Side-chain requirements of a minibinder against alanine–tRNA ligase

The target is a gammaproteobacterial alanine–tRNA ligase, the enzyme that attaches alanine to its tRNA, and the sequence used here may represent a single domain. Its site runs along a helical surface where leucines and valines lie among charged side chains, with loops adjoining one end.

Target sequence: MHQQSDLLQDVAHLVKGDIHNLADKVRAVLDRSKMLERELQQLKDQQAAQESASLSSSAKLINGVKLLVSQLDNVEPKMLRTMVDDLKNQLGSAIIVLATTTDDKVSLIVGVTKDLTGKVKAGELIADIAQQVGGKGGGRPDMAQAGGTDVQALPAALASVEAWVASRM

Starting binder: SLEELLERTEEAIYRIQRRFIRAKPREGGRAARRFERFSRRVEEGLERVLEALEEGPAAAARELAELARFVARNE

A model of the two together, with the target as the first chain:
């Protein structure tokens, strides 16, 4: 209430030079906001690259094949596909299993690089994992997804992947 | 004054945006979407203030007051 009255009195005293100076100040605030948006995007890109590099370094060799199995914290299920694609590029030849949990649900993804799909199909591996967490899934030989409801079974399901993959190599 | 309102609004915008940046929100996460939405609304409001200044100082005061109220709700 008092703010509107004060603004009307201020407007009555403005001169053309003051208006030009005010416009310059508003432009400066706008430019700074755009700069901060670019800064945040750069930080998000750096963080994503750093996370991918950290994950890729944890891959194991199983009978000469790279296998990466990871349960992720605070990752939206929709990001899993992008992460698998990035890890395929970083590892070159690999089988990748990522999982995340939301409150009561499990989200799973399996990626298999093209050179390996003749021996390990993503759909077969994800079906094995999904069954253990009370779910179902499928997809192409190089990428498959699943959901599940048994969050407590997830660590054991992920631990079983190494033996499963070893039996197919 | 109008300049004082702009200065306070500017400081609040900066504080809010830096808070999001320090939290290092994930791409696609809830916090990142909130920052993007906040910043878009702020920039749209600032652009309206610039346009309103060309129409007259009373129009600019109204647009700045609206922006200030939006920013205050996000503090």
């Amino acid at each position: 209430m008092h703010q509107q009255s004060d603004l009307l009195q201020d407007v009555a005293h403005l001169v053309k030079g003051d208006i030009h100076n005010l416009a310059d100040k508003v432009r400066a605030v706008l430019d700074r906001s755009k700069m901060l948006e670019r800064e945040l995007q750069q930080l998000k890109d750096q963080q994503a690259a750093q996370e991918s590099a950290s994950l890729s370094s944890s891959a194991k060799l199983i009978n000469g094949v790279k296998l990466l199995v990871s349960q992720l914290d605070n990752v939206e299920p929709k990001m899993l596909r992008t992460m698998v694609d990035d890890l395929k590029n970083q590892l070159g030849s690999a089988i990748i299993v990522l999982a995340t949990t939301t409150d009561d649900k499990v989200s799973l993804i399996v990626g298999v690089t093209k050179d390996l799909t003749g021996k390990v199909k993503a759909g077969e591996l994800i079906a094995d994992i999904a069954q253990q967490v009370g779910g179902k899934g499928g997809g192409r030989p190089d990428m498959a997804q699943a959901g599940g409801t048994d969050v407590q079974a997830l660590p054991a399901a992920l631990a079983s992947v190494e033996a499963w993959v070893a039996s197919r190599m | 004054s109008l300049e004082e309102l702009l200065e306070r609004t500017e400081e609040a915008i900066y504080r809010i945006q830096r808070r999001f940046i320090r939290a290092k929100p994930r791409e696609g996460g809830r916090a990142a979407r909130r920052f993007e939405r906040f910043s878009r609304r702020v920039e749209e409001g600032l652009e309206r203030v610039l346009e309103a200044l060309e129409e007259g100082p009373a129009a600019a005061a109204r647009e700045l007051a609206e922006l200030a109220r939006f920013v205050a709700r996000n503090e």

The binder has 75 residues in three helices. Helices 1 and 2 lie along the site, joined by a short loop, and helix 3 reaches the target through binder P57. All structures and effects described here are computed, and none has been confirmed by experiment. Substitutions always refer to the binder, and each design is made from and compared with the running best, initially the starting binder.

1. G28R replaces a loop glycine that only grazes target E76 and K78. This design is predicted to bind more loosely and is set aside. R28 rests against target Q47 without finding a charged partner, while binder Q17 loses its hydrogen bond and packing with target S33. In this setting, the arginine may gain too little to offset the disturbance along helix 1.

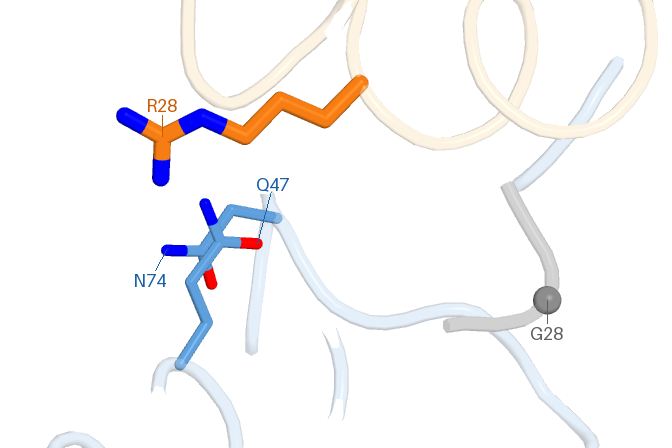
G28R near target Q47 and N74, with the old binder laid onto the new pose, the old side chain in gray, the new one in orange and target residues in blue. Only one of the repeated predictions is pictured each time, with dashes for its possible hydrogen bonds; only those that persist from model to model count as bonds in the text.

2. F35Y adds a hydroxyl to a helix 2 ring that lies against target E37 and L40. For binding to the target, it is predicted to be detrimental, and the starting binder stays. Y35 keeps only the contact with target L40, and binder E10 and Q17 lose hydrogen bonds to target R32 and S33, respectively. The hydroxyl has no evident partner in this pose, which may make it costly to bury.

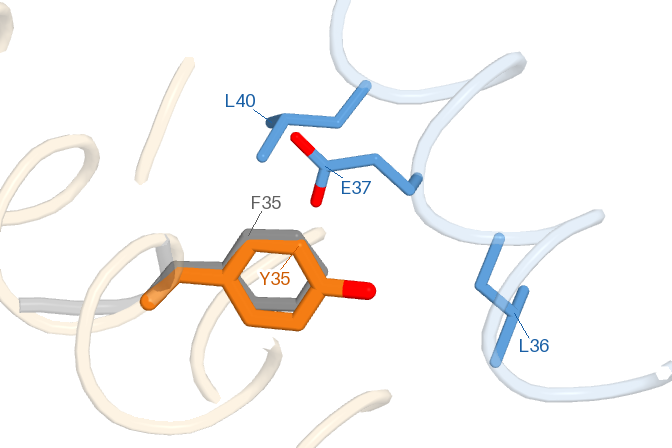
F35Y beside target L36, E37 and L40, with the old binder laid onto the new pose.

3. K24Y, G28R and F35Y combine both earlier substitutions with a change late in helix 1, where K24 scarcely reaches target Q47. Together they seem to enhance predicted affinity, and this design becomes the running best. Y24 nestles against target L40, L43, K44 and Q47. R28 now forms a salt bridge with target E51 and hydrogen bonds with target D73 and N74, while Y35 hydrogen bonds to target E37. The new ring at 24 plausibly seats this end of the binder so that the other two find partners, but without a design carrying K24Y alone, the gain belongs to the combination.

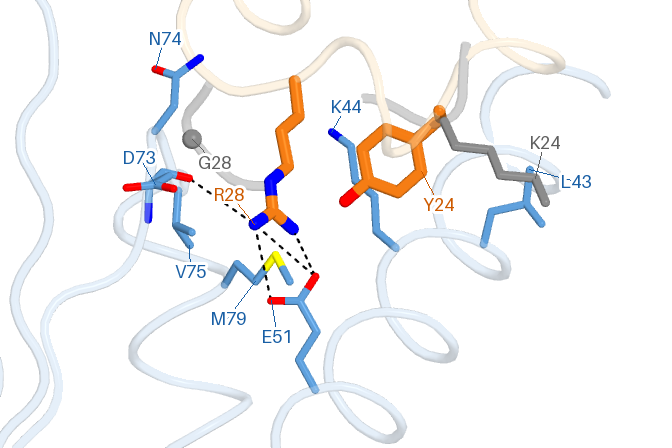
G28R and K24Y among target L43, K44, E51, D73 and N74, with the old binder laid onto the new pose.

4. A65E places an acid at a helix 3 position with no lasting target contact. The design is predicted to bind much like the running best and is not retained. E65 also has no steady partner, which probably explains why the charge is tolerated.

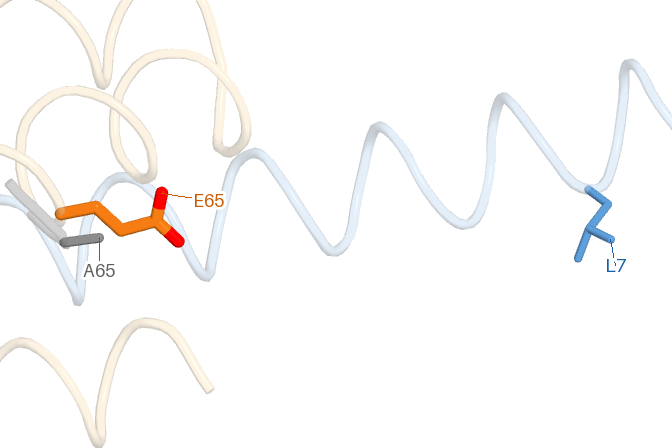
A65E shown with target L7.

5. R28F, A32G and L53W alter the arginine that engages target E51, D73 and N74, an alanine that brushes target E76, and a helix 2 leucine against target I19, L22 and A23. For modelled binding, the set is detrimental and is dropped. F28 lies against target N74 without the salt bridge or hydrogen bonds, G32 makes only glancing contact, and W53 keeps the leucine's partners. Losing the arginine's polar contacts is a likely cost, although a glycine in helix 2 or the bulk of tryptophan could contribute.

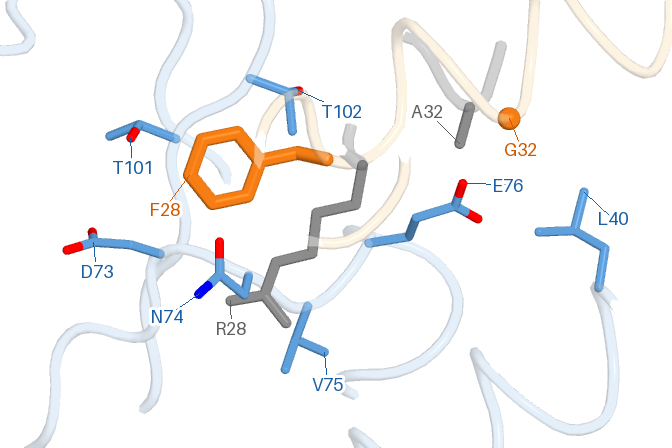
R28F and A32G near target L40, D73, N74 and E76.

6. E47K reverses the charge of a helix 2 residue that skims target L30. It seems to leave predicted affinity intact, and the running best stands. K47 packs against target L30 but also approaches target K34, so added packing and charge repulsion may cancel.

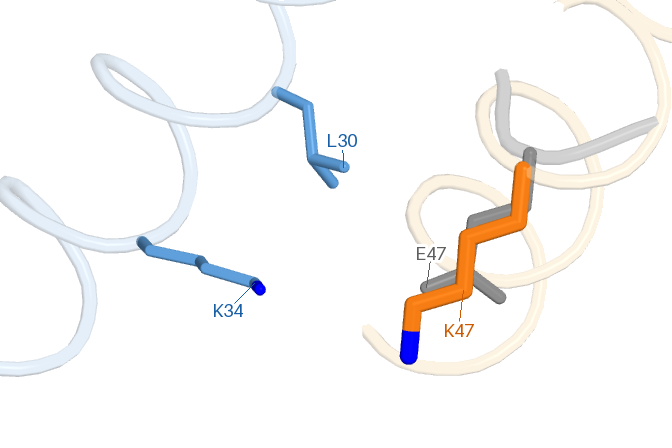
E47K beside target L30 and K34.

7. L2M changes a leucine at the start of helix 1 that rests on target L22. The design is expected to bind about as tightly as the running best, which keeps its leucine. M2 reaches target L7 as well as L22, suggesting that either hydrophobic side chain serves this patch adequately.

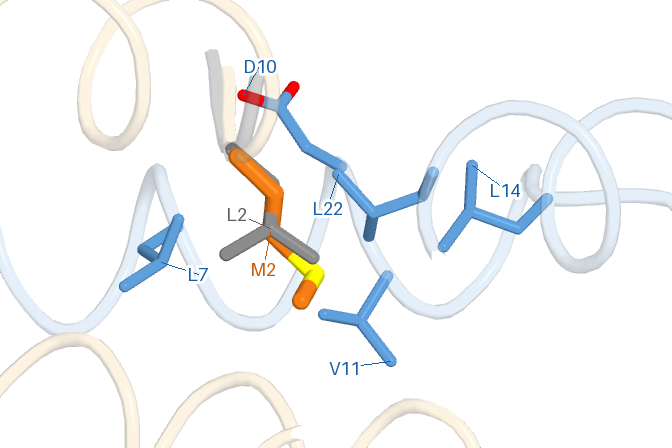
L2M among target L7, V11, L14 and L22.

8. I21V, E36K and L53V come next. I21 lies against target L36 and L40, E36 pairs with target K44 while sitting near target E76, and L53 covers target I19, L22 and A23. For binding to the target, the combination is computed to be detrimental and is discarded. V21 no longer reaches target L36, nor V53 target L22, and K36 exchanges the salt bridge for a position near the like charge of target K78. Binder R18 also loses its salt bridge to target E39. Thinner hydrophobic packing and repulsion are both plausible causes and cannot be separated here.

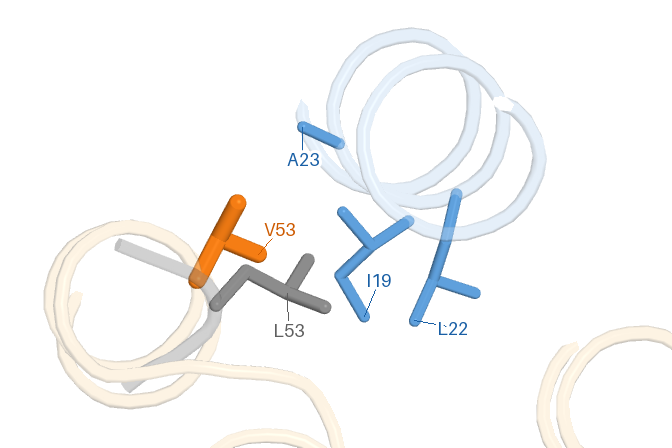
L53V facing target I19, L22 and A23.

9. E3D, L6V and P57I affect one end of the interface, where E3 forms a salt bridge with target K25, L6 lies on target K25 and V26, and P57 meets target V11, L14 and I19. They seem to diminish predicted affinity sharply and are rejected. The binder can no longer be placed reliably, so its new contacts are unknown. Aspartate and valine are shorter and less suited to a helix than the residues they replace, and removing proline may alter the start of helix 3, but these explanations are conjecture.

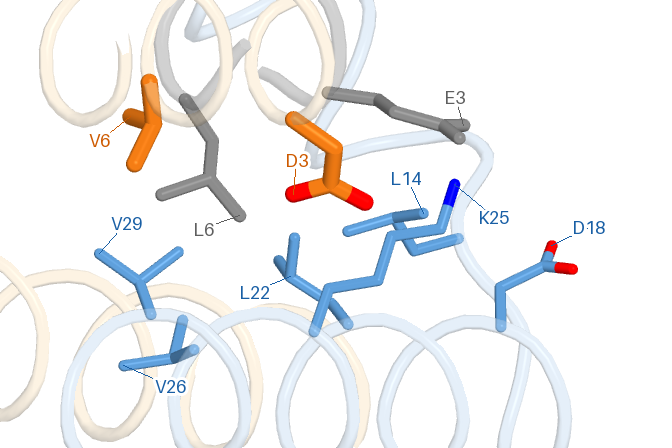
L6V and E3D near target L22, K25, V26 and V29, with the variant laid onto the earlier design's pose.

10. R30S removes an arginine early in helix 2 that forms a salt bridge with target D103. The design is predicted to bind much as the running best does and is not adopted. S30 hydrogen bonds to the same aspartate, and binder G29 gains a backbone hydrogen bond with target N74, perhaps compensating for the lost charge pair.

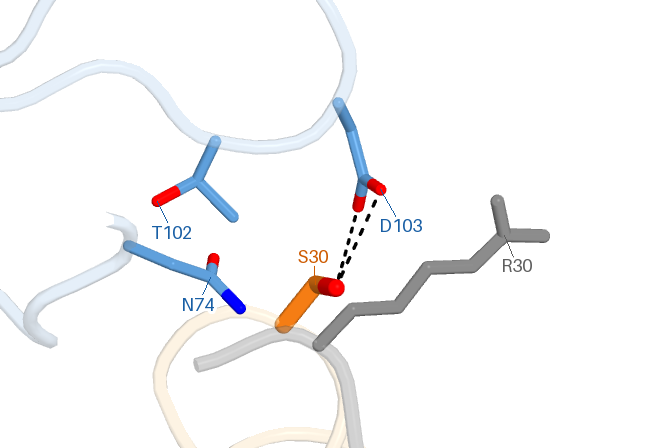
R30S beside target N74, T102 and D103.

11. G29H adds a ring at the start of helix 2, where glycine lightly touches target N74 and E76. For predicted binding, it is neutral, and glycine stays. H29 lies against target N74, E76 and T102, and its backbone hydrogen bonds to that of target N74. Binder E3, E10 and R18 meanwhile lose some packing, so gains at the target's loops may be offset along helix 1.

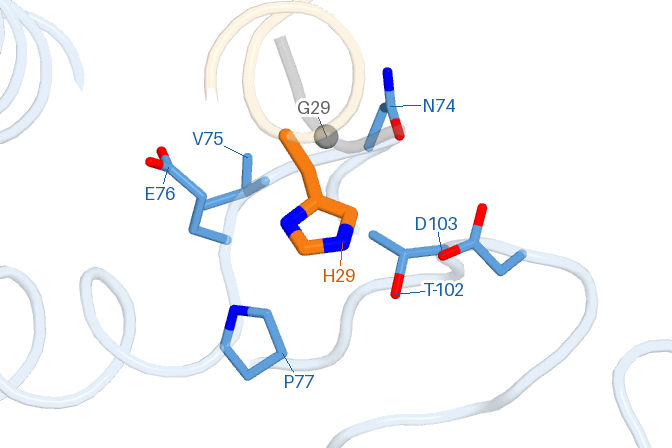
G29H among target N74, E76, T102 and D103.

12. E10W, Y24W and R28A replace a glutamate that touches target V29 and pairs with target R32, the tyrosine against target L40, L43, K44 and Q47, and the arginine that engages target E51, D73 and N74. The set seems to diminish computed affinity greatly and is abandoned. No dependable bound arrangement emerges. Removing widely separated salt bridges while introducing bulky rings may be too much to accommodate, but no single substitution can be blamed.

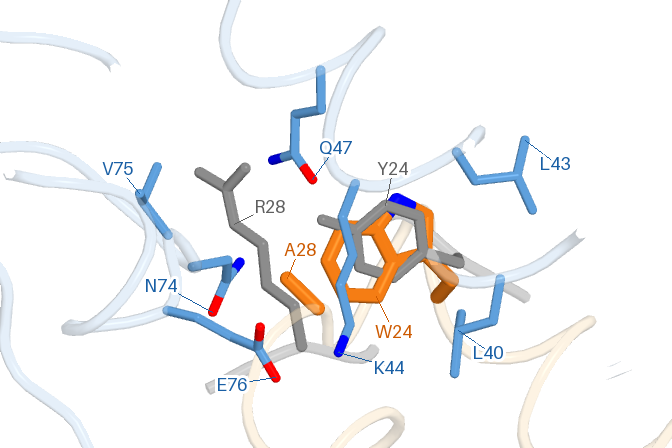
Y24W and R28A shown with target L40, L43, K44, Q47 and N74.

13. Y24W, Y35N and A61M change the same helix 1 tyrosine, the helix 2 tyrosine that contacts target E37 and L40, and a helix 3 alanine at the fringe of target L7 and V11. This binder is predicted to hold the target more loosely and is not kept. W24 retains the tyrosine's packing partners and hydrogen bonds to the backbone of target L43, whereas N35 and M61 make no persistent contact. Loss of the ring at 35 is therefore the most apparent cost, though it is not isolated.

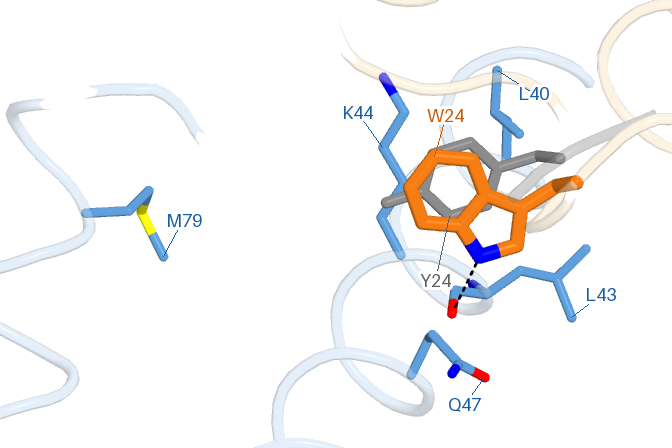
Y24W among target L40, L43, K44, Q47 and M79.

14. R18K, S39Q and P57D span all three helices. R18 touches target L36 and pairs with target E39, S39 hydrogen bonds to target E37, and P57 rests on target V11, L14 and I19. For binding to the target, the set is predicted to be neutral, leaving the running best unchanged. K18 and D57 retain only faint contact, while Q39 hydrogen bonds to target S33 and E37 and packs against the latter. Either the glutamine compensates, or the contacts of R18 and P57 contribute little.

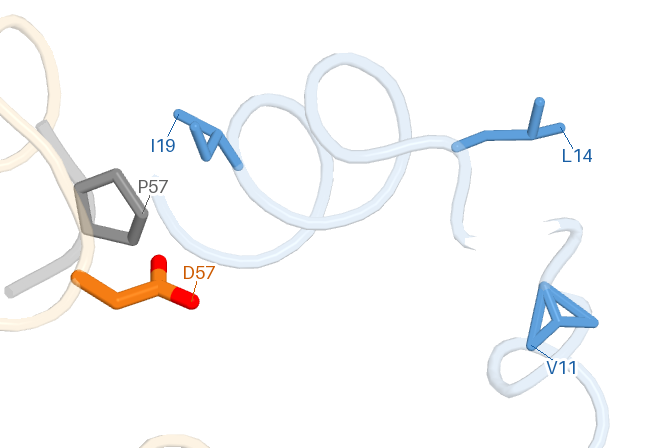
P57D near target V11, L14 and I19.

15. E36D shortens the helix 2 glutamate that forms a salt bridge with target K44 but lies close to target E76. It seems to enhance predicted affinity and is carried forward in the new running best. D36 has no steady target contact, so both the attraction and the repulsion disappear. Binder Y24 now hydrogen bonds to target E76, G29 to the backbone of target N74, and Y35 to the backbone of target S33, although binder F20, S39 and V49 lose contacts. Withdrawing the acid from target E76 may let this region settle more favorably, outweighing the salt bridge.

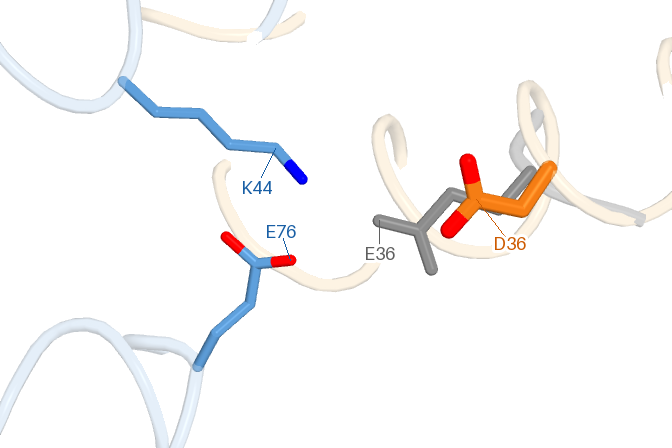
E36D shown with target K44 and E76.

16. Y14V removes a helix 1 ring that lies on target R32 and L36. The design is expected to bind about as well as the running best, and tyrosine is retained. V14 reaches the same residues, which suggests that a small hydrophobic side chain suffices here, despite some lost contacts at binder E10 and Y35.

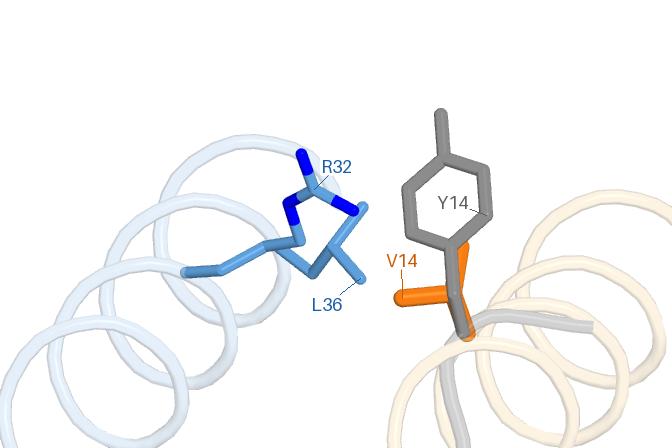
Y14V against target R32 and L36.

17. V49L lengthens a helix 2 side chain that only just reaches target V26. For modelled binding, it is neutral and is not taken forward. L49 packs against target V26, while binder E10 loses its packing and salt bridge with target R32. These changes may balance, or both may be minor.

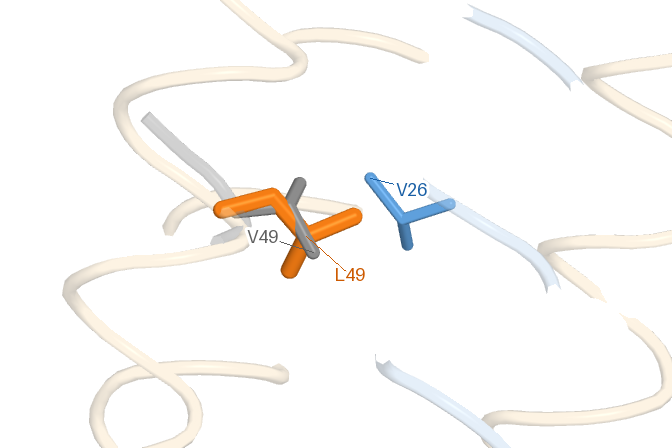
V49L beside target V26.

18. E10A truncates the helix 1 glutamate that lies against target V29 and R32, with a salt bridge and a backbone hydrogen bond to the latter. It seems to leave predicted affinity intact, and the running best is unchanged. A10 keeps only the contact with target V29. The charge pair thus appears dispensable, perhaps because water competes for it, and its loss alone is unlikely to explain design 12.

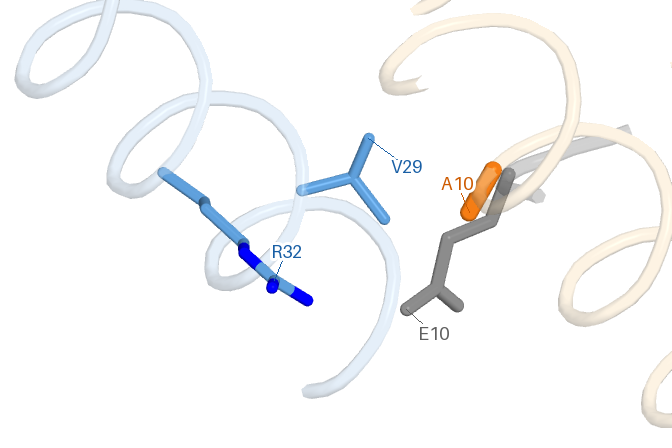
E10A near target V29 and R32.

The best binder overall is design 15, which carries K24Y, G28R, F35Y and E36D. It has a confidently modelled interface and is predicted to bind far better than the starting binder.

Final binder: SLEELLERTEEAIYRIQRRFIRAYPRERGRAARRYDRFSRRVEEGLERVLEALEEGPAAAARELAELARFVARNE

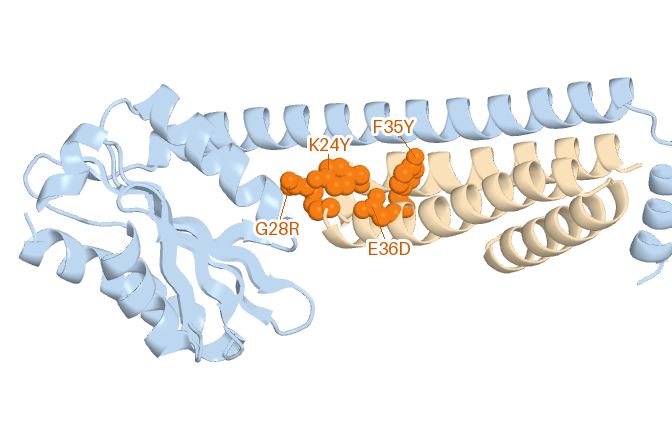
The whole final complex, with the target in pale blue, the binder in pale orange and side chains that differ from the start as orange spheres.

The predictions favor a continuous hydrophobic face along the target's helical surface. Binder L2, L6, L46, L50 and L53 cover the stretch from target I19 to L30, and binder I21 meets target L36 and L40. Designs with valine at 6, or at 21 and 53, fare worse, although always alongside other substitutions, so preserving the reach of these side chains is the safer choice.

Around the binder's loop, the predictions favor a cooperating group: a tyrosine at 24 against target L40, L43, K44 and Q47, an arginine at 28 reaching target E51 and N74, and an aromatic ring at 35 over target E37 and L40. G28R and F35Y each weaken predicted binding alone and appear in an improved design only together with K24Y. At 36, a short aspartate that stays clear of the target is preferred to a longer side chain that brings a like charge near target E76 or, possibly, K78.

Binder positions 2, 10, 14, 29, 30, 47, 49 and 65 each tolerate the single substitution tried, and extra contacts there bring no predicted gain. The changes to avoid, judging from combined substitutions, are those that strip the polar contacts from 28, remove the ring from 35 or thin the hydrophobic face.